Engineer: The target is a bacterial four helix bundle protein: MKINKLEDIEAWQRARKLVQEIYRITARDGFSKDFGLRDQIRRAAVSIMSSIAEGFGRRSNREFANFLNYSHGSTAEVQSHFYVALDQSYIEKKTFNSLYKQCDEISRMVLSLSKYLRKK

The starting binder is a nanobody: QVQLQESGGGLVQPGGSLRLSCAASGDISKFLLSGWYRQSPGKQRELVATIFSNGRTFHVYSVKGRFTISRENAKNAWYLQMNSLKPEDTGVYYCHAWRIGSPDSWGQGTQVTVSS

Structure prediction before any mutation:
């Protein structure tokens, strides 16, 4: 199976949308003033996109699968930061649930593709 | 609205090198994606390379090992070093960028021709 373009990767498209949302919410109210958390979550979110892209640029299915696992790890890091944002009341529970679910969807996509790439 | 302008295209023999530059009219530190696309005659525009704000890069397989993207925030510019050029690299090269809250930005294109 060949994905011909980076833009054809659904997980990458979903990650781009998630990054847009994270930058929007971290620019609001008290969240924008917590420089440490804001910068960490933004950096982790961009890493989701960049890890998928770097893996796609690799020749080896094993290397691509490895970068997809890194992307899953970055997604989990973003989810961990959402808990901190929720506990600090930077985001509402409804927003937390929506963003957490988007991360779960991205994780399922990258892990499924990673598993496929590792099959003989 | 940030404006992008390419330079460095031209005619080169196979095996030769060119360095493309993309100059932006404003601060590029907010660009999450900066990159290069190309369009060969009769074909769709396709991504060649991207550099992300975190410094990671992507190159399509056909150019990996031959092309290198780089970015200098202080100069509001990014570059494509193209080595070991092949006739199939011929096309119009467009710089591309994206930042939150704006549509994707495109340059006007610069012709790269690789022929004997």
């Amino acid at each position: 199976m060949k994905i011909n373009k980076l833009e054809d990767i659904e997980a990458w498209q979903r990650a781009r949308k998630l990054v847009q949302e994270i930058y929007r919410i971290t620019a609001r109210d008290g969240f924008s003033k917590d420089f440490g958390l804001r910068d960490q979550i933004r950096r982790a979110a961009v890493s989701i996109m960049s890890s998928i892209a770097e893996g796609f640029g690799r020749r080896s299915n094993r290397e691509f699968a490895n970068f997809l696992n890194y992307s899953h790890g970055s997604t989990a890091e973003v989810q961990s930061h959402f808990y901190v944002a929720l506990d600090q009341s930077y985001i509402e529970k409804k927003t937390f649930n929506s963003l957490y679910k988007q991360c779960d969807e991205i994780s399922r996509m990258v892990l499924s593709l990673s598993k496929y790439l590792r099959k003989k | 609205q940030v404006q992008l302008q390419e330079s460095g295209g031209g005619l080169v023999q196979p095996g030769g090198s060119l360095r493309l530059s993309c100059a932006a009219s404003g601060d590029i530190s907010k660009f999450l994606l900066s990159g290069w696309y190309r369009q060969s005659p009769g074909k769709q525009r396709e991504l060649v390379a991207t550099i992300f704000s975190n410094g990671r890069t992507f190159h399509v397989y056909s150019v990996k090992g031959r092309f290198t993207i780089s970015r200098e925030n202080a100069k509001n510019a990014w570059y494509l070093q193209m080595n070991s050029l092949k006739p199939e690299d011929t096309g119009v090269y467009y710089c591309h960028a994206w930042r939150i809250g704006s549509p994707d930005s495109w340059g006007q294109g610069t012709q790269v021709t690789v022929s004997s």

How does it sit?

Analyst: None of these binders has been made or tested, and every structure and binding effect is a prediction. Numbering runs sequentially along each chain, with no antibody scheme.

The nanobody lies against a largely helical surface. In CDR1, L32 and L33 cover the target's Y23, V46, W12 and M49. In CDR2, F52, N54, R56 and F58 follow the target from V46 to G57. In CDR3, W98, I100 and D104 meet the target's R16, V19, Q20 and Y23. Framework residues Y37, Q44, L47 and Y61 reach the target's E7, K5, L6 and R59, respectively.

Engineer: The first trial is F58W. The binder's F58 rests on the target's L6, A53, F56 and G57. Is the swap predicted to make it less effective at binding?

Analyst: Yes, less effective. The variant has no reliable modelled pose, so the starting design remains the running best. The larger indole ring may not fit this patch.

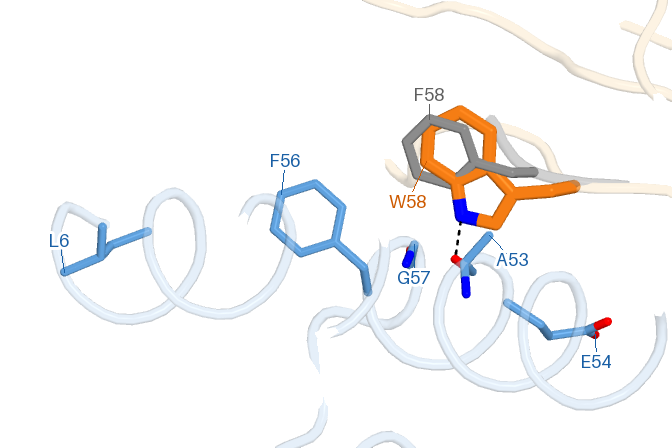
F58W beside the target's L6, A53, F56 and G57, with the old side chain gray, the new one orange and target residues blue. Each close-up shows one of several predicted models, with close polar atoms joined by dashes; a bond that most other predictions lack is treated as absent in the text.

Engineer: Estimate whether F58L, on that same patch, improves, impairs or maintains binding.

Analyst: It likely improves predicted binding, and becomes the running best. Leucine keeps the target's L6, A53 and F56 and lets go of G57. A smaller hydrophobic side chain seems easier to accommodate here.

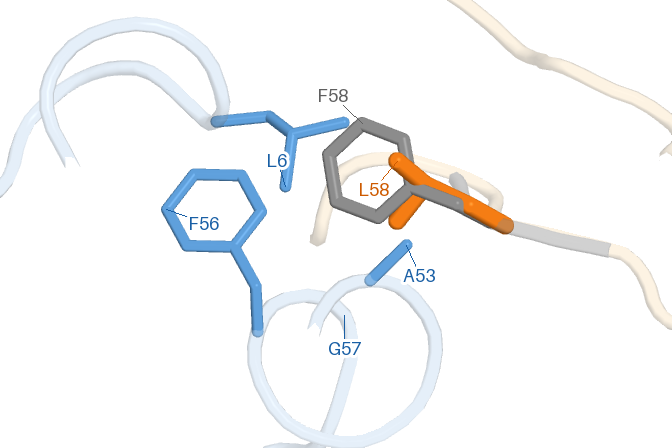
F58L with the target's L6, A53, F56 and G57.

Engineer: The binder's F52 lies against the target's M49, S50 and A53. Is the design improved by F52W?

Analyst: It appears not; predicted binding is far worse, and no convincing pose emerges. This position is in the middle of the interface, where extra bulk could hold the surfaces apart.

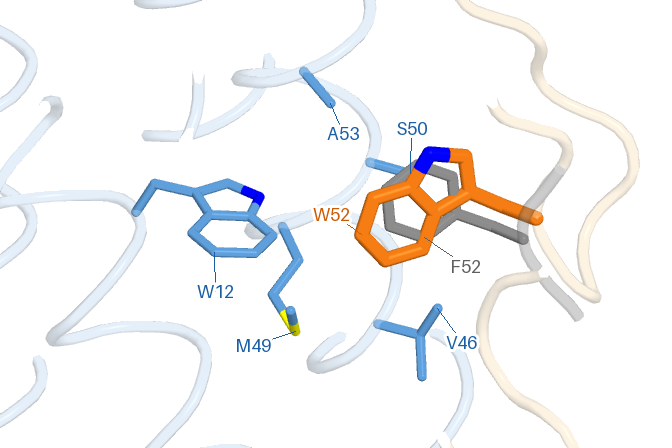
F52W among the target's W12, V46, M49, S50 and A53.

Engineer: In CDR1, L33 touches the target's W12. Does L33Y weaken the computed binding?

Analyst: Yes, it weakens it. The variant's placement is uncertain, so I can only infer that a longer, rigid ring with a polar tip suits this spot less well than leucine.

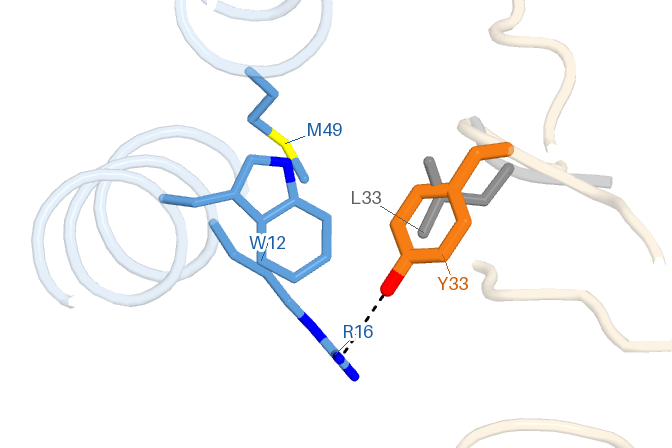
L33Y near the target's W12, R16 and M49.

Engineer: D104 in CDR3 forms a salt bridge with the target's R16. What is your estimate for D104S?

Analyst: It likely impairs binding, and by a large margin: the prediction yields no dependable pose. Serine is short and neutral, so it cannot supply the countercharge that probably anchors this loop to the arginine.

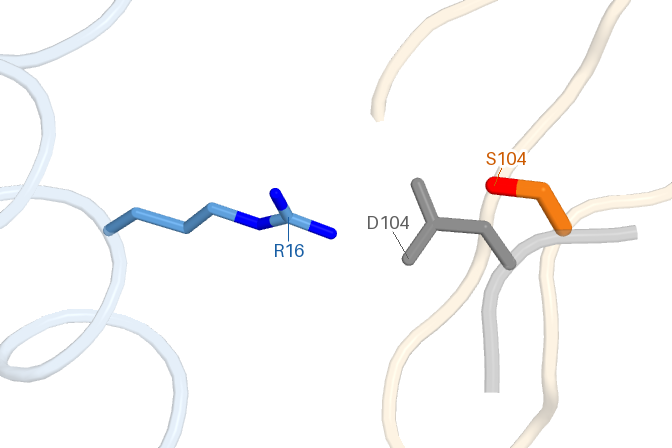
D104S with the target's R16.

Engineer: The binder's N54 makes a hydrogen bond to the target's S50. Is N54D an improvement?

Analyst: It appears so in the prediction, and it joins F58L in the running best. Aspartate keeps the hydrogen bond and also rests on the target's V46, while the binder's F52 picks up the target's W12. A carboxylate may accept the serine's hydrogen bond more strongly than an amide does, with little change in shape.

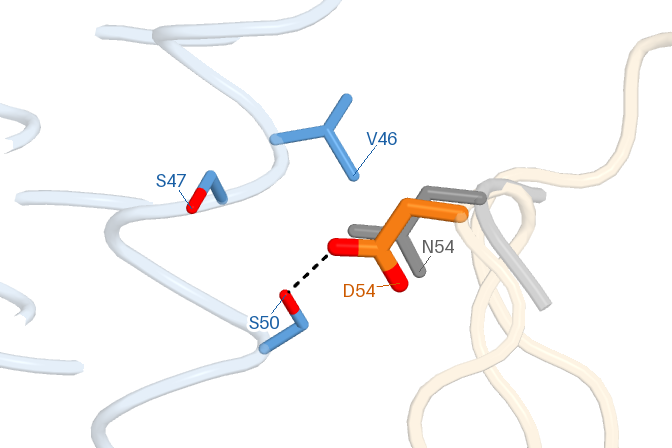
N54D beside the target's V46, S47 and S50.

Engineer: Next door, the binder's S53 only grazes the target's V46. Does S53L leave the binder less effective in the model?

Analyst: Yes, less effective. Leucine does settle against V46, and the binder's R56 gains contact with the target's S51. But the binder's L32 leaves the target's Y23 for M49, which suggests that the added bulk displaces a useful CDR1 contact.

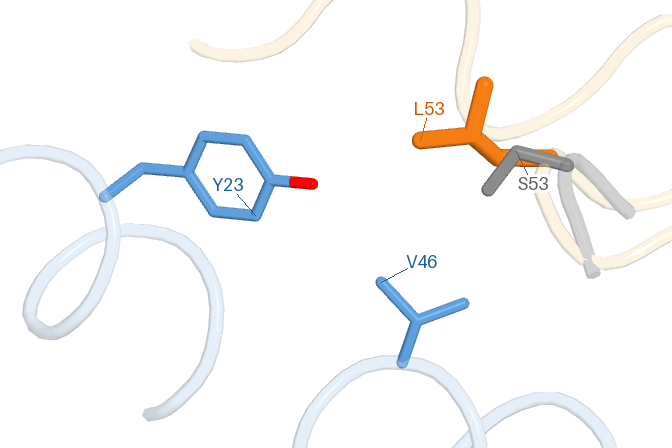
S53L with the target's Y23 and V46.

Engineer: In CDR3, I100 sits on the target's V19, Q20 and Y23. Would I100P improve, impair or maintain binding?

Analyst: It is predicted to improve it, so the running best is now N54D+F58L+I100P. Proline retains the target's Q20 and Y23 but not V19. The binder's R56 adds a hydrogen bond to the target's S47 and packing against S51 and E54, while the binder's F52 slips off W12. Proline restricts the backbone and may hold CDR3 in a suitable shape.

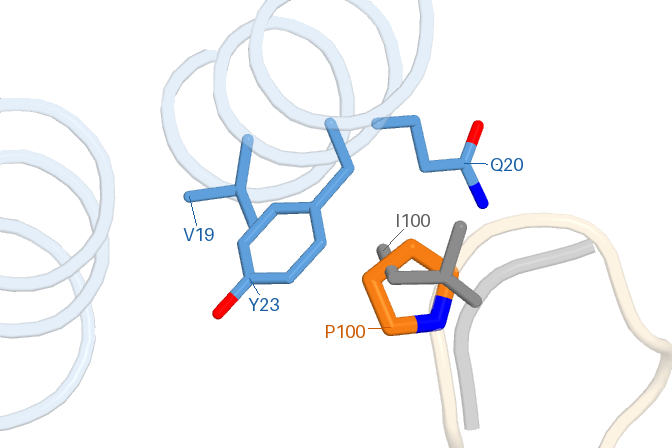
I100P against the target's V19, Q20 and Y23.

Engineer: Back to the binder's F52, on the target's M49, S50 and A53. Is the design improved by F52I?

Analyst: It appears not; computed binding worsens sharply. Isoleucine reaches M49 and S50 but misses A53. The binder's R56 gives up the contacts it has just gained, though it forms a hydrogen bond to the target's S51. With tryptophan also doing poorly, the site seems to need phenylalanine's particular size and flat shape.

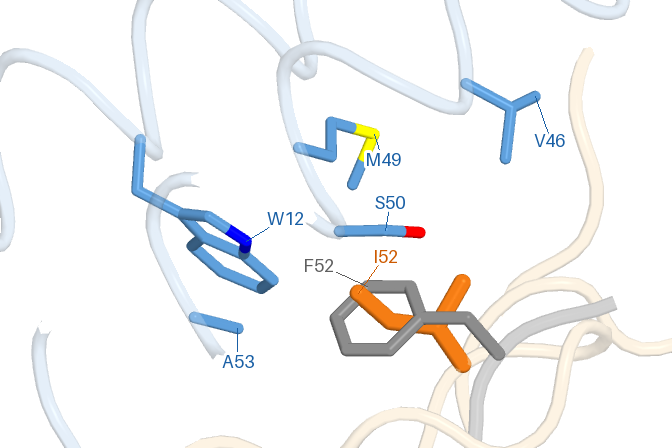
F52I among the target's W12, V46, M49, S50 and A53.

Engineer: The binder's R56 hydrogen-bonds to the target's S47 and S50, lies along S50, S51, E54 and Y70, and forms a salt bridge with E54. Does R56N reduce predicted binding?

Analyst: Yes, greatly. Asparagine merely brushes the target's S50. It lacks both the reach and the positive charge that apparently let arginine tie this polar patch together.

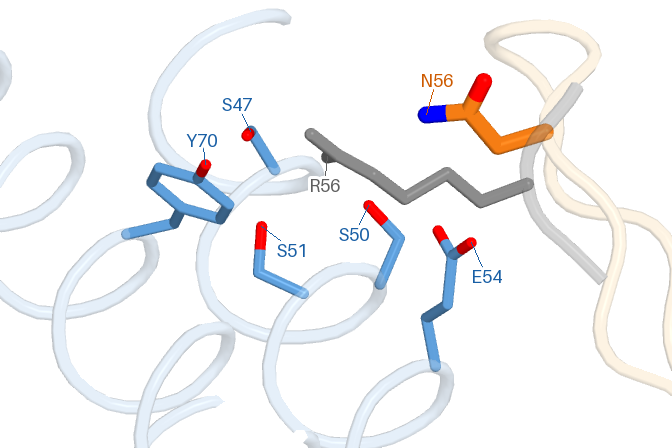
R56N with the target's S47, S50, S51, E54 and Y70.

Engineer: W98 in CDR3 covers the target's R16, Q20 and M49. Estimate the effect of W98E.

Analyst: It likely impairs binding severely, and the model finds no trustworthy pose. Glutamate could in principle pair with R16, but it probably cannot replace a broad ring lying across those long target side chains.

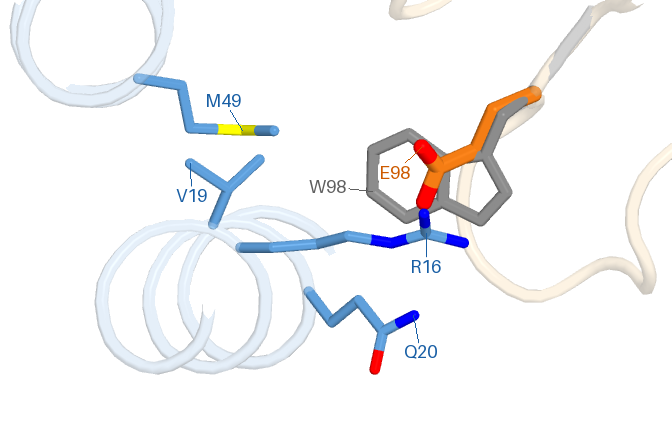
W98E laid onto the earlier design's pose, with the target's R16, V19, Q20 and M49.

Engineer: The binder's D54 has its hydrogen bond to the target's S50. Is the binder better with D54Y?

Analyst: It appears not; predicted binding worsens. Tyrosine lies against the target's R42, R43 and V46, and the binder's F52 also reaches V46. However, the hydrogen bond is gone, and the binder's R56 loses its packing on the target's S51, E54 and Y70. The new surface seems poor compensation for disturbing that network.

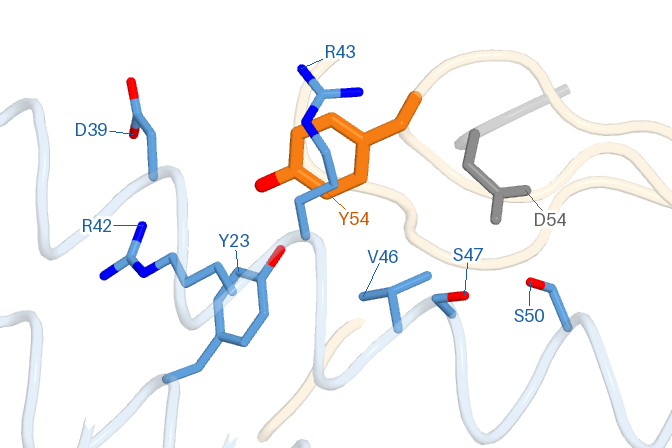
D54Y near the target's R42, R43, V46 and S50.

Engineer: L32 in CDR1 leans on the target's Y23 and V46. Is L32I expected to make the binder less effective?

Analyst: No, more effective in the model, and the swap is carried into the running best. Isoleucine touches the same residues, and the binder's D54 regains contact with the target's V46. Branching nearer the backbone may give a snugger fit, though the contacts alone say little about why.

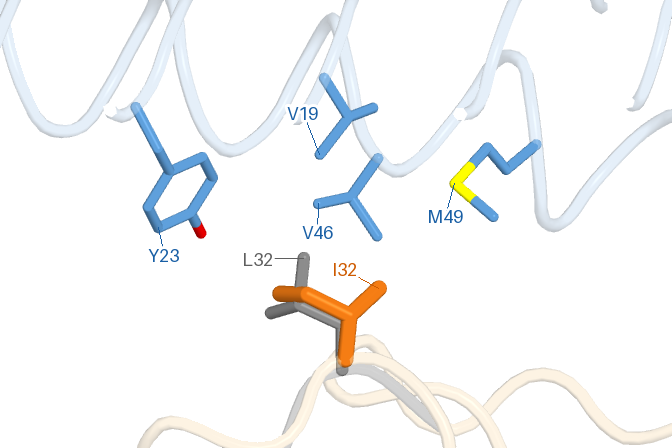
L32I with the target's V19, Y23, V46 and M49.

Engineer: The binder's F52 now contacts the target's W12 as well as M49, S50 and A53. In this setting, does F52W improve, impair or maintain binding?

Analyst: The prediction is again a large impairment. This time there is a pose, and tryptophan touches the same residues, but the binder's L33 loses the target's W12 and the binder's D54 loses V46. The larger ring appears to fit only at its neighbours' expense.

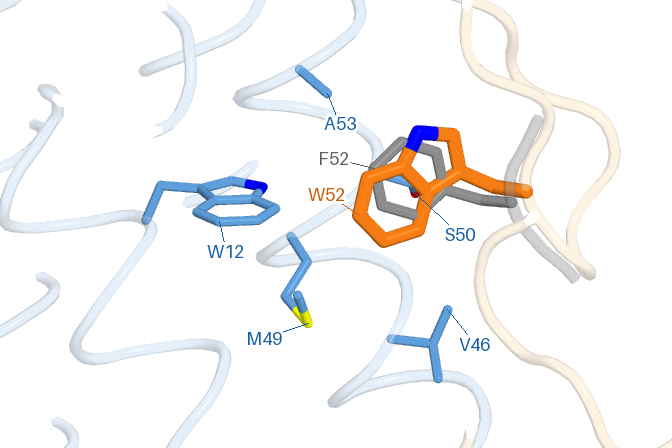
F52W among the target's W12, V46, M49, S50 and A53.

Engineer: The binder's D54 rests on the target's V46 and hydrogen-bonds to S50. Is the design improved by D54A?

Analyst: It appears not; modelled binding falls steeply. Alanine makes no lasting contact with the target, and the binder's R56 comes away from the target's S51. That points to a real role for the polar group at this position.

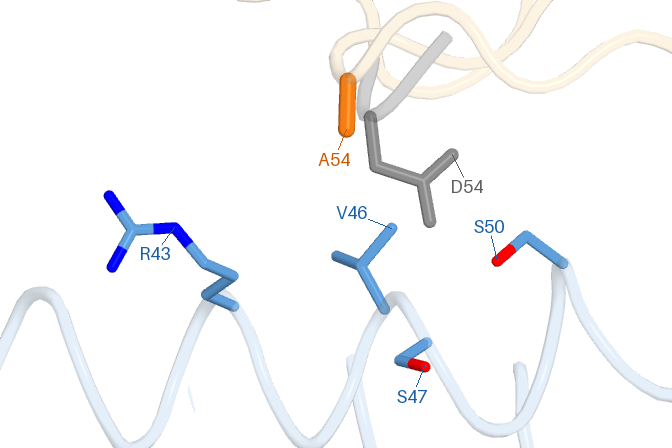
D54A beside the target's R43, V46, S47 and S50.

Engineer: Now W98Y, where the binder's tryptophan spans the target's R16, Q20 and M49. Does it lower predicted binding?

Analyst: Yes, it lowers it. Tyrosine holds only R16, although the binder's I32 picks up the target's M49. An aromatic ring seems to preserve part of the role, unlike glutamate, but covering the whole patch probably takes the larger indole.

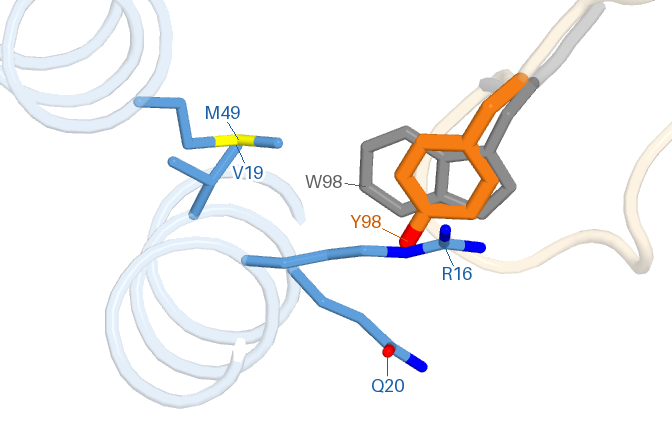
W98Y with the target's R16, V19, Q20 and M49.

Engineer: The binder's L58 touches the target's L6, A53 and F56. What do you estimate for L58A?

Analyst: It likely maintains predicted binding at about the same level, so leucine stays in the running best. Alanine touches only the target's A53. The binder's Y37 gains packing on the target's E7, while the binder's K64 loses a hydrogen bond to the backbone of the target's G57. Across these variants, avoiding bulk seems to matter more than filling the patch.

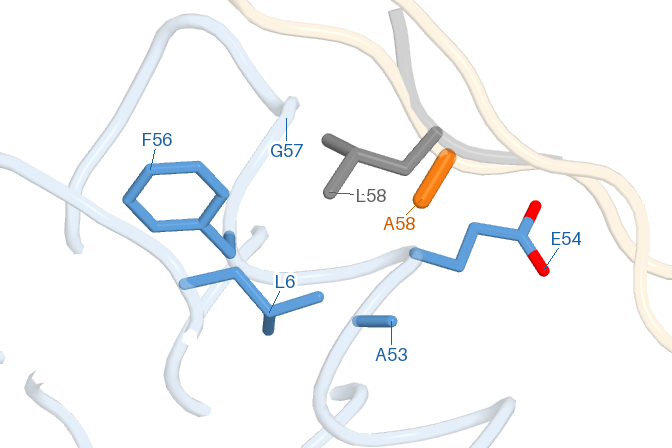
L58A near the target's L6, A53, F56 and G57.

Engineer: Is the binder improved by D54E, replacing the aspartate that meets the target's V46 and S50?

Analyst: It appears not; computed binding worsens. Glutamate keeps the charge, the V46 contact and the hydrogen bond to S50, so the contacts do not explain the loss. Its longer, more flexible chain may be harder to hold in place.

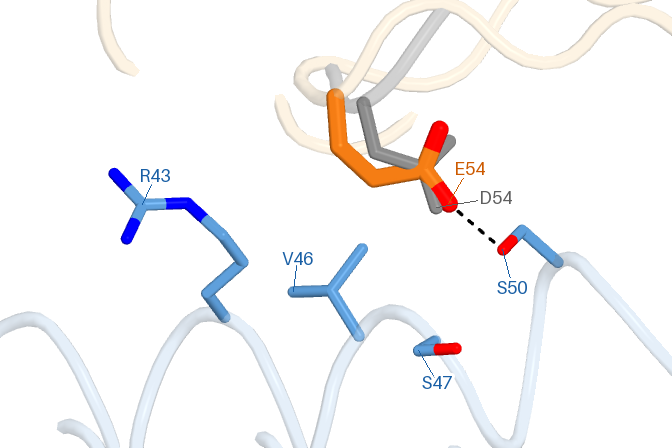
D54E with the target's R43, V46, S47 and S50.

Engineer: The binder's D104 still pairs with the target's R16. Does D104G make the binder less effective in the prediction?

Analyst: Yes, far less effective. The nanobody adopts a different pose, with the glycine backbone hydrogen-bonding to the target's E10. Together with the serine result, this suggests that the salt bridge helps set the binder's orientation.

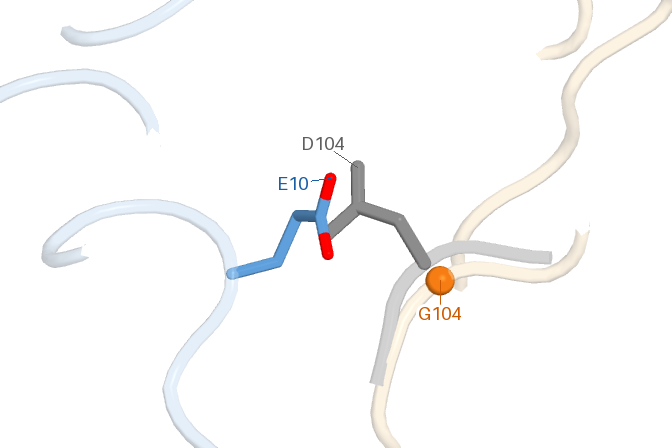
D104G with the target's E10, the old binder laid onto the new pose.

Engineer: Which design is best overall?

Analyst: It is L32I+N54D+F58L+I100P, which is predicted to bind far better than the start and has a confidently modelled interface. Its sequence is: QVQLQESGGGLVQPGGSLRLSCAASGDISKFILSGWYRQSPGKQRELVATIFSDGRTLHVYSVKGRFTISRENAKNAWYLQMNSLKPEDTGVYYCHAWRPGSPDSWGQGTQVTVSS

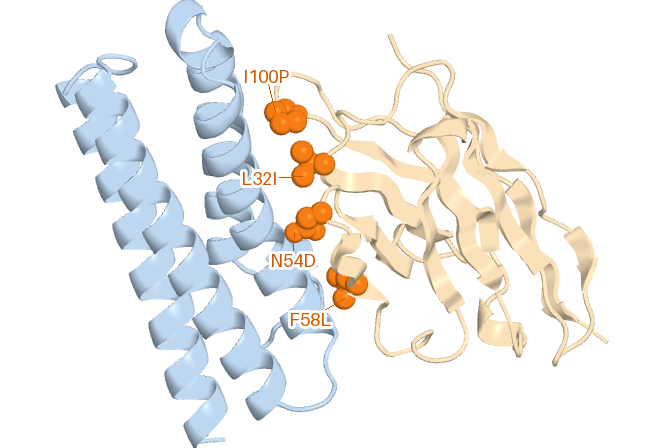
The whole final complex, with the target pale blue, the binder pale orange and the side chains that differ from the start as orange spheres.

Engineer: So what does this target want from a binder?

Analyst: The predictions favor a closely fitted hydrophobic centre with charged anchors on either side. The centre is the binder's F52, on the target's W12, M49, S50 and A53, and the binder's W98, across the target's R16, Q20 and M49. One anchor is the binder's D104, paired with the target's R16. The other is the binder's long, positive R56, paired with the target's E54, alongside a short acidic residue at binder position 54 that hydrogen-bonds to the target's S50.

Around these, they favor compact side chains on the binder: isoleucine at 32 and proline at 100 against the target's Y23, leucine at 33 against its W12, serine at 53, and leucine or alanine at 58 by its A53. They argue against adding bulk at binder positions 33, 52, 53, 54 or 58, shrinking F52 or W98, and removing the charged anchors or the polar group at 54. An extra contact is no sure gain, particularly when it dislodges a neighbour.